# Designing a minibinder for a Helicobacter bilis laccase domain protein

The target is a laccase domain-containing protein from Helicobacter bilis, possibly a single domain of it. Its site offers strands for backbone pairing, flanked by helices and loops, and a 65-residue minibinder lays its second and third strands along them.

Target sequence: MSMVADCNPILVYAKSQNVFAVLHAGRLGVCSKILTHALMLFMRDYGVKTQDICIFIGASIRKCCYKIDKNLALKLIQEFGEKYVICENNSYKFDMIGLLCDEIESFDISLSQVEIYPNCSCCDESYFSYRKENVTGRFGLFANLCD

Starting binder: QFVFYDPDDEVQVMPLDGEDPRNYIVIVKSNTPAKRLQALMMPYDESLSADEVYELYRRRIEELA

Here is the predicted structure of the unmutated complex.
């Protein structure tokens, strides 16, 4: 229930090998390097070269809105450093996109190979809000290989 | 997230760490060289069946073409 708000849909694609991956990456997945795991699979199991990788990060809660409590903030600072934890007015927020981008660059993958959906899924409710009266409305990433 | 594939595509689903099923990787590979990736972000109603969601996706793709 509470974990739905922290999911990052990530798409990794290599046209050269006709392979793509969709990652369902919440905070725990991001912090446990799920993207590194996918990139290693591409390179080791499918022979993908880093220059041929394209990455899309879909709509998710961003650092402007993603509040975390102090205990989690201290743990993240200890594990990843202060860069990804924003402290303002005794409130702590977590920059998952920043962590992911630095992870990508650690593979010598240029950020020019990365597209990031620009809007926070929390801030822009009217953009992703379903002006519908239906409480079952969702926003998702959809993918396939087609002719 | 929704991943669609043809019967002859190779599909793997790999959870990260076996205790949290919400963090996973779905990999799809085709051995058919003419295929290409098609993807988009779109709204959908979670009460829809898988077939209804697929049809919604196809219509949205056609609108963008």

All structures and binding effects here are predicted by computation, not measured at the bench. Each mutant is made from the running best and compared with it. Target residues are marked as such; all others are the binder's.

## The binder's strands

Problem: Phe4 and Gln38 touch target Phe142 and Cys146 respectively, and Pro43 lies against target Tyr130 and Phe139. What do Phe4Ser, Gln38Leu and Pro43Arg do?

Solution: The mutant scores below the start. Leu38 keeps its contacts, but Ser4 leaves target Phe142 and Arg43 trades target Tyr130 for target Phe128. Poorer aromatic packing may be the cost.

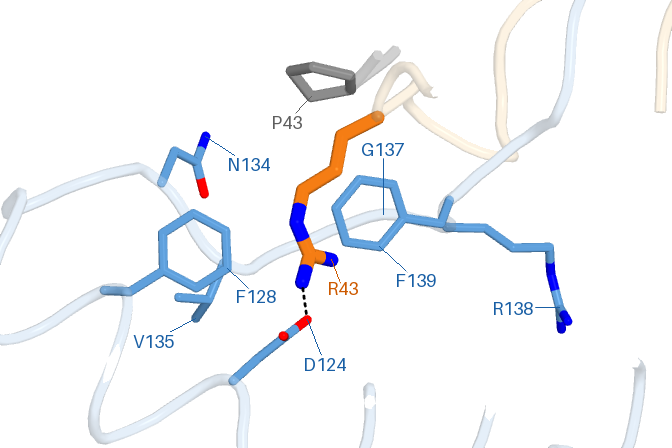
Pro43Arg near target Phe128 and Phe139, with the old side chain gray, the new orange and target residues blue. In every panel, a dashed line is a polar contact in that particular model; the discussion ignores those that don't recur across predictions.

Problem: Ile25 sits among target Leu23, Ile34, His37 and Ala38, and Gln38 touches target Cys146. How do Ile25Leu and Gln38Tyr fare?

Solution: Predicted affinity decreases. Tyr38 keeps its contacts, while Leu25 loses target His37. Leucine's different branching may fit this helix less well.

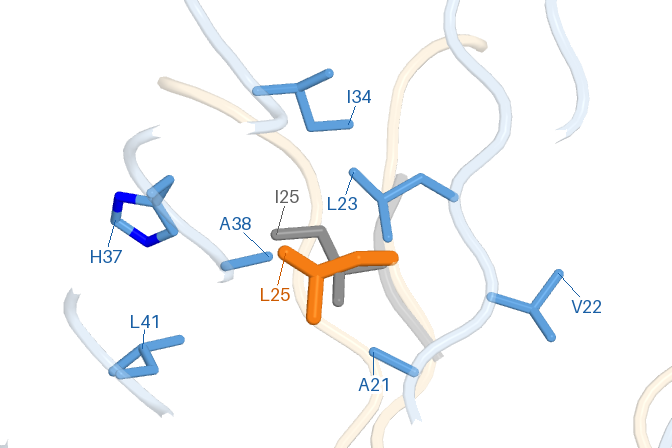
Ile25Leu among target Leu23, Ile34, His37 and Ala38.

Problem: Gln12 hydrogen-bonds to target Tyr46, Val26 pairs with target Val22, and Ser47 grazes target Thr136. What follows from Gln12Arg, Val26Asp and Ser47Lys?

Solution: The predicted effect is positive, and all three edits are carried forward. Arg12 adds a salt bridge to target Asp45, and Asp26 a hydrogen bond to target His24. Either could explain the gain; Lys47 stays peripheral.

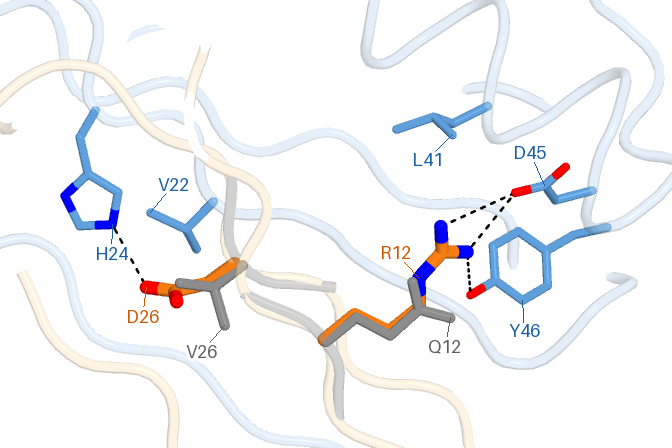
Val26Asp and Gln12Arg with target His24, Asp45 and Tyr46.

## The second strand and its flanks

Problem: Asn23 hydrogen-bonds to the backbone of target Gly26 and Gly29, and Arg36 rests on target Cys146. What happens with Asn23Tyr and Arg36Ile?

Solution: The calculation disfavors the pair. Tyr23 loses both hydrogen bonds, and Ile36 retains only backbone pairing. A small amide probably suits those glycines better than a bulky ring.

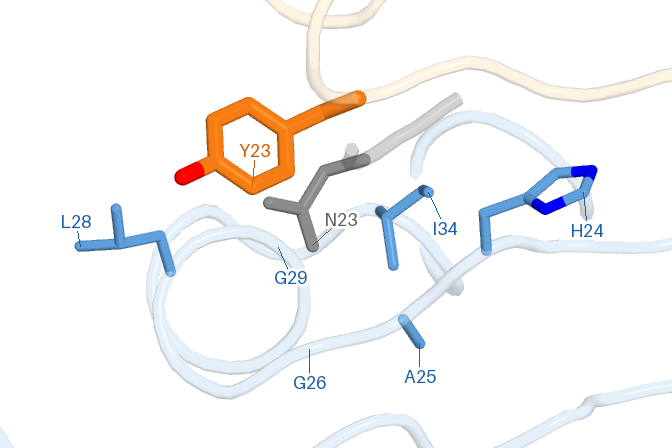
Asn23Tyr beside target Gly26 and Gly29.

Problem: Tyr24 contacts target His24, Lys29 hydrogen-bonds to target Gln17, and Arg36 touches target Cys146. What about Tyr24Trp, Lys29Phe and Arg36Glu?

Solution: This mutant is predicted to bind worse. Trp24 and Phe29 still pack but each lose a hydrogen bond, and Glu36 loses its packing. Those losses may outweigh Glu36's new salt bridge to target Lys15.

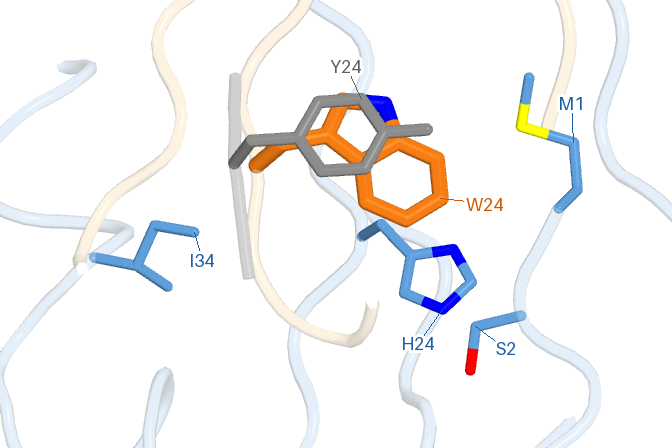
Tyr24Trp beside target His24 and Ile34.

Problem: Arg22 and Thr32 only brush target His24 and Asn18, Lys35 lies on target Leu145 and Cys146, and Ala39 on target Ala143. How do Arg22Glu, Thr32Arg, Lys35Arg and Ala39Ser fare?

Solution: Predicted affinity increases, giving a new running best. Arg35 hydrogen-bonds to the backbone of target Leu145 and Cys146 and forms a salt bridge with target Asp147, while Arg32's backbone bonds to target Asn18. Contacts at Glu22 and Ser39 are unchanged. Arginine's multiple hydrogen-bond donors plausibly suit the end of the target chain.

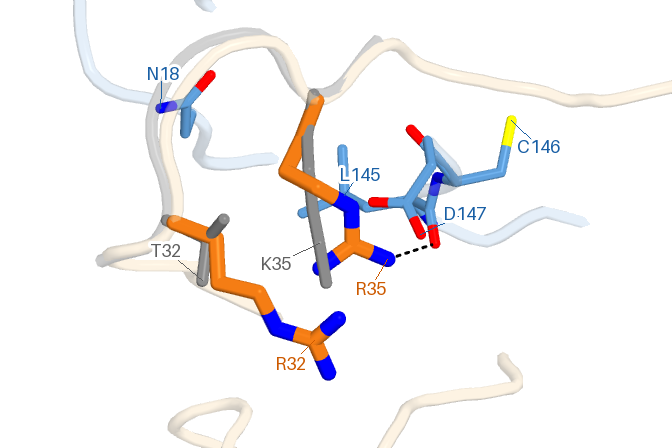
Lys35Arg and Thr32Arg with target Asn18, Leu145, Cys146 and Asp147.

## Along the paired strands

Problem: Leu40 pairs with target Phe142, and binder Asp45 hydrogen-bonds to target Asn134 and Thr136. What do Leu40Ile and Asp45Thr do?

Solution: The predicted effect is negative. Ile40 stays paired, but Thr45 makes no lasting contact, and Glu46 and Lys47 let go of target Thr136. The aspartate may anchor this end of the strand.

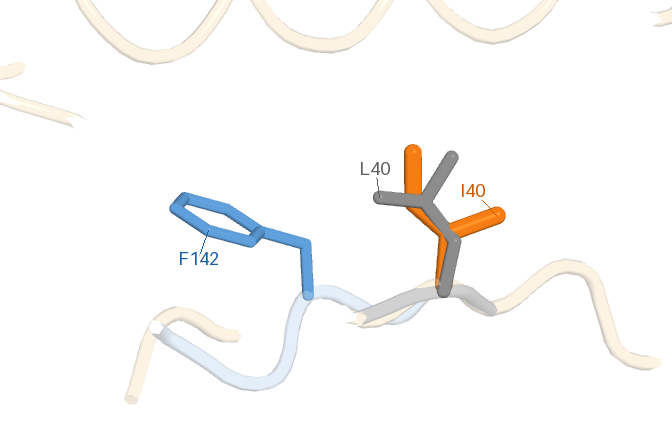
Leu40Ile beside target Phe142.

Problem: Ile25 nestles against target Ile34, His37 and Ala38, and Arg36 against target Cys146. How do Ile25Leu and Arg36Lys compare?

Solution: The mutant scores below the running best. Leu25 again loses target His37, Lys36 keeps only backbone pairing, and Asp26 loses its bond to target His24. Leucine is again suspect, though never tested alone.

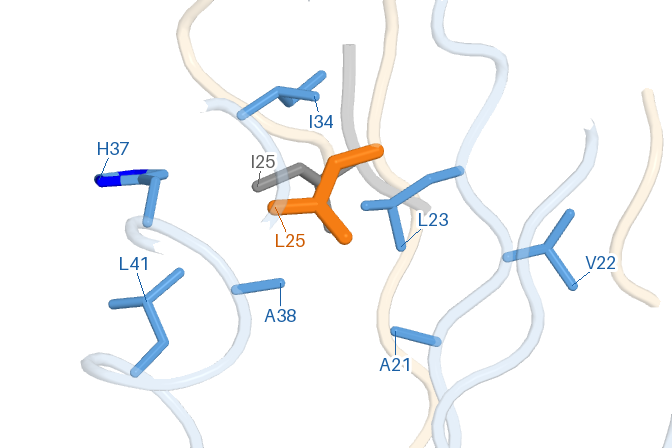
Ile25Leu with target Leu23, Ile34 and His37.

Problem: Gln1 touches target Pro9, Val22 and His24, Tyr24 packs against and bonds to target His24, and Arg32's backbone bonds to target Asn18. What follows from Gln1Ile, Tyr24Asp and Arg32Trp?

Solution: Predicted affinity decreases sharply. Trp32 keeps its bond, but Ile1 touches only target Val22, Asp24 retains only backbone pairing, and Asp26 loses its side-chain bond. Stripping contacts from around target His24 is the likely cause.

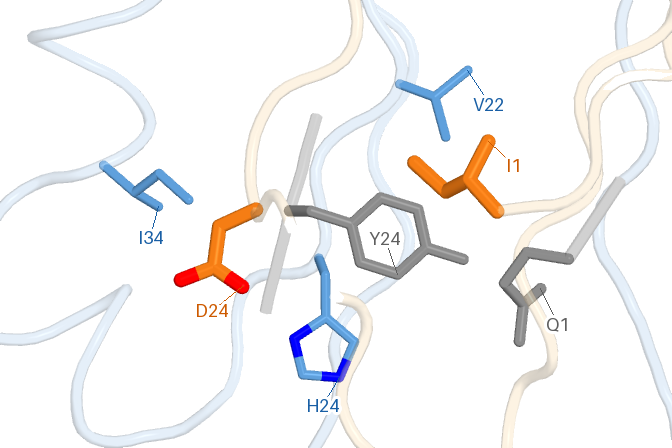
Gln1Ile and Tyr24Asp near target Val22 and His24, with the old binder laid onto the new pose.

## The ends of the third strand

Problem: Leu16 touches target Ser32, Gln38 touches target Cys146, and Arg35 and Glu46 form salt bridges with target Asp147 and Arg138. What about Leu16Met, Arg35Lys, Gln38Val and Glu46Val?

Solution: The calculation disfavors them. Met16 gains helix contacts and Val38 keeps its own, but both salt bridges vanish, along with Arg35's hydrogen bonds. The polar losses probably outweigh the added packing.

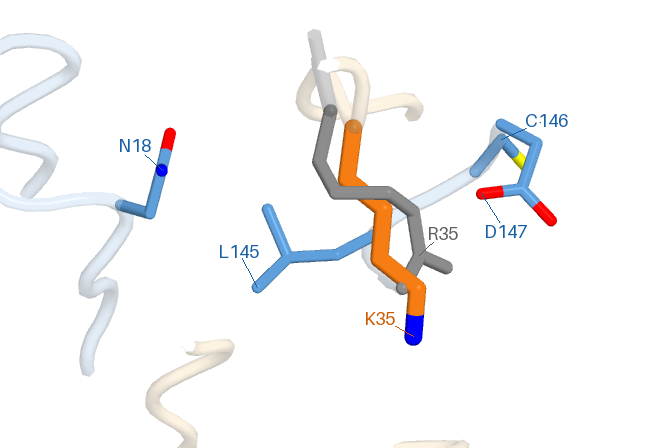
Arg35Lys beside target Leu145, Cys146 and Asp147.

Problem: Phe2 lies on target Phe142, Ser30 pairs with target Asn18, and Leu37 sits among target Leu11, Tyr13 and Phe20. What do Phe2Leu, Ser30Gln and Leu37Lys do?

Solution: The mutant is predicted to bind far worse. It cannot be placed reliably, so its contacts are unknown. Putting charged lysine in a hydrophobic patch is one plausible cause.

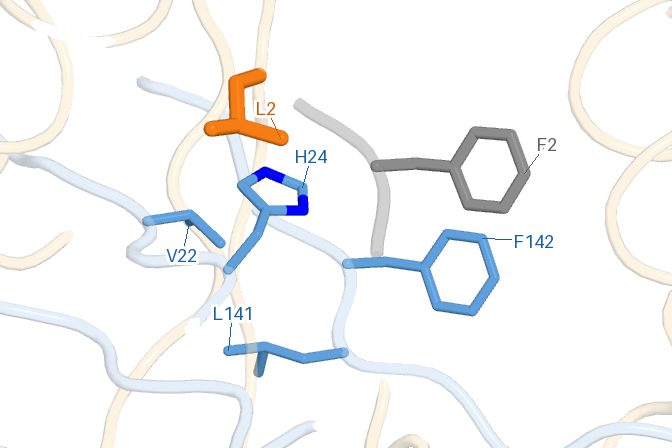
Phe2Leu near target His24 and Phe142, with the mutant laid onto the earlier design's pose.

Problem: Lys29 bonds to target Gln17, Tyr44 covers target Arg138, Gly140 and Phe142, and Glu46 holds target Thr136 and Arg138. How do Lys29Thr, Tyr44Gln and Glu46His fare?

Solution: Their predicted effect is negative. Thr29 bonds to target Asn18 instead, Gln44 packs only against target Phe142, and His46 disengages. Losing the ring and the salt bridge probably loosens this end.

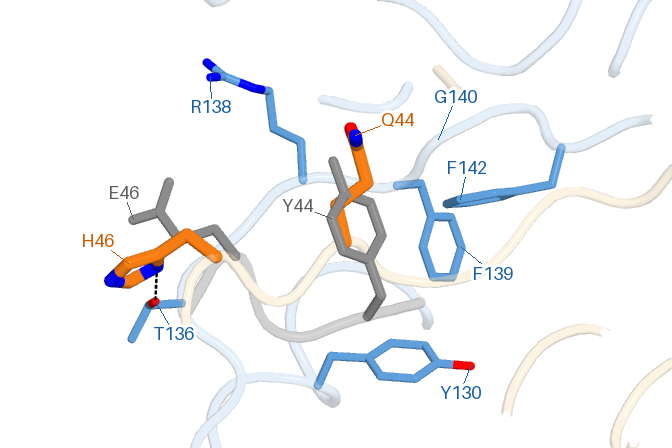
Tyr44Gln and Glu46His with target Thr136, Arg138 and Phe142.

Problem: Arg35 bonds to target Leu145, Cys146 and Asp147, Met42 touches target Phe142, and Glu46 holds target Thr136 and Arg138. What happens with Arg35Lys, Met42Tyr and Glu46Asp?

Solution: Predicted affinity decreases. Tyr42 keeps its contacts, but Lys35 loses the polar bonds, and Asp46 keeps its salt bridge while leaving target Thr136. Charges are conserved, so reach and shape seem to matter too.

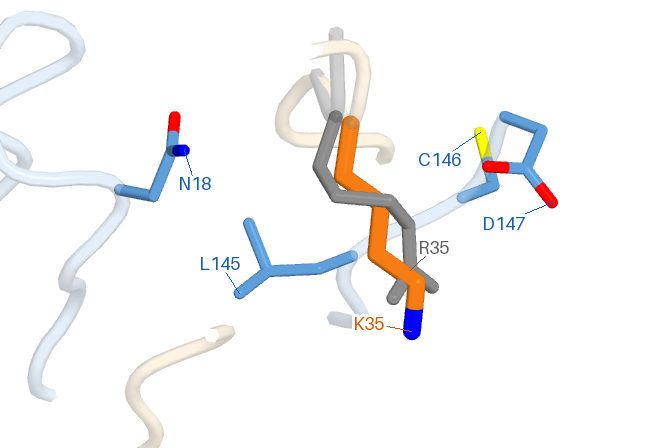
Arg35Lys with target Leu145, Cys146 and Asp147.

## Loops and side-chain packing

Problem: Asp17 has no stable target contact, and Ala34 just grazes target Cys146 and Asp147. What do the loop edits Asp17Gly and Ala34Gly do?

Solution: The mutant scores above the running best and replaces it. Neither glycine adds a contact, and some disappear elsewhere, including Ile25's with target His37 and Tyr24's side-chain bond to target His24, so neither seems essential. The contacts do not explain the gain; glycine may ease loop strain.

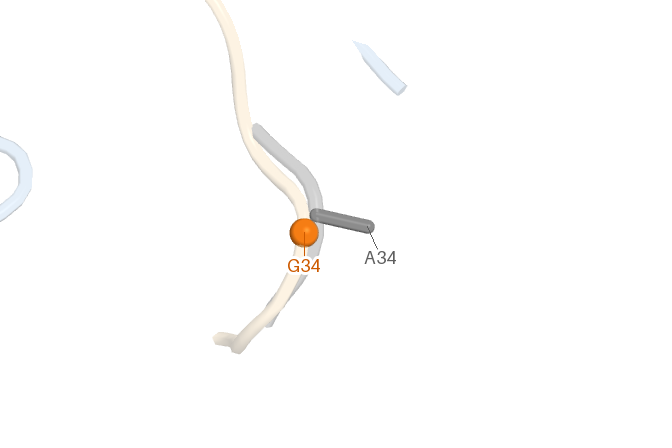
Ala34Gly, with no target residue close enough to draw.

Problem: Tyr24 and Arg32 contact target His24 and Asn18, Met41 sits among target Phe56, Gly58, Ala59, Phe139 and Leu141, and Tyr44 lies along target Arg138 and Phe142. What about Tyr24Gln, Arg32Leu, Met41Phe and Tyr44Glu?

Solution: The calculation strongly disfavors this mutant. Leu32 and Glu44 keep their contacts, but Gln24 loses its packing and Asn23 its hydrogen bonds. Phe41 exchanges target Phe56 and Gly58 for other neighbors, suggesting that a rigid ring fits less well than flexible methionine.

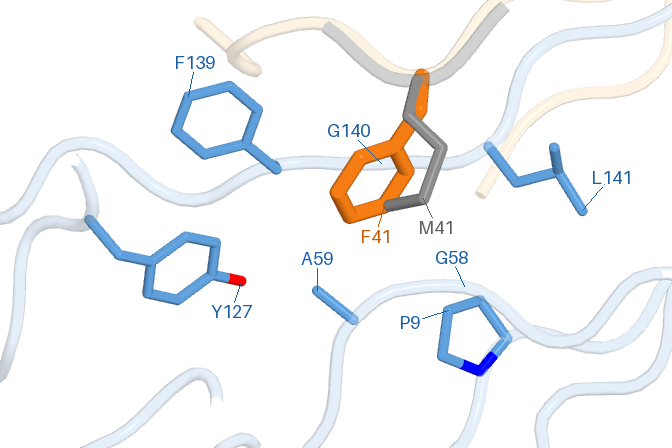
Met41Phe among target Pro9, Ala59, Tyr127 and Phe139.

Problem: Phe4 and Tyr57 touch target Phe142, Leu37 touches target Leu11, Tyr13 and Phe20, and Met41 fills the pocket by target Phe56. How do Phe4Val, Leu37Val, Met41His and Tyr57Leu fare?

Solution: The mutant scores far below the running best. Val4 loses target Phe142, Val37 loses target Leu11, and Leu57 loses target Ala143 and Asn144. His41 gains a hydrogen bond to target Ala59, but smaller side chains and a polar ring in a hydrophobic pocket probably cost more.

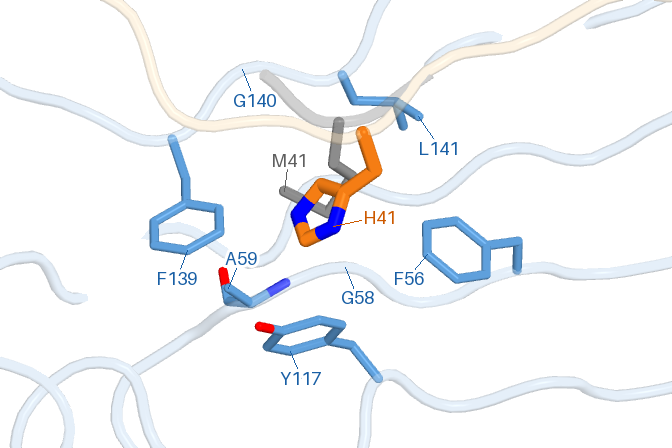
Met41His among target Phe56, Ala59, Tyr117 and Phe139.

## What the target wants

The overall best design carries Gln12Arg, Asp17Gly, Arg22Glu, Val26Asp, Thr32Arg, Ala34Gly, Lys35Arg, Ala39Ser and Ser47Lys. It is predicted to bind far better than the start, with a confidently modelled interface.

Final binder: QFVFYDPDDEVRVMPLGGEDPENYIDIVKSNRPGRRLQSLMMPYDEKLSADEVYELYRRRIEELA

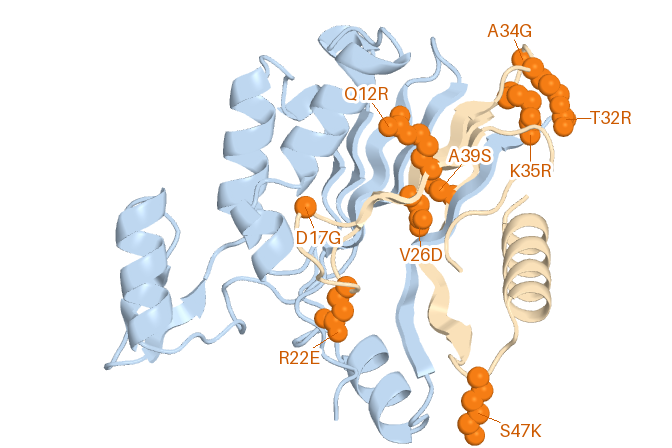
The final complex, with the target pale blue, the binder pale orange and side chains that differ from the start as orange spheres.

The predictions favor two strands paired with the target's backbone and supported by hydrophobic side chains: Ile25 against the helix, Leu37 by target Tyr13 and Phe20, and Met41 by target Phe56. They also favor aromatic rings at Phe2, Phe4, Tyr44 and Tyr57 around target Phe142, and at Tyr24 on target His24.

Around this core they favor well-matched polar groups: Arg12 for target Asp45, Asn23 for target Gly26 and Gly29, Asp26 for target His24, Arg35 for the target's chain end, and binder Asp45 and Glu46 for target Thr136 and Arg138. Glycines suit binder loop positions 17 and 34.

Because edits always came in groups, each preference is an inference. The predictions argue against shrinking core side chains or making them polar, removing the polar anchors, and assuming that leucine can stand in for Ile25, lysine for Arg35 or aspartate for Glu46.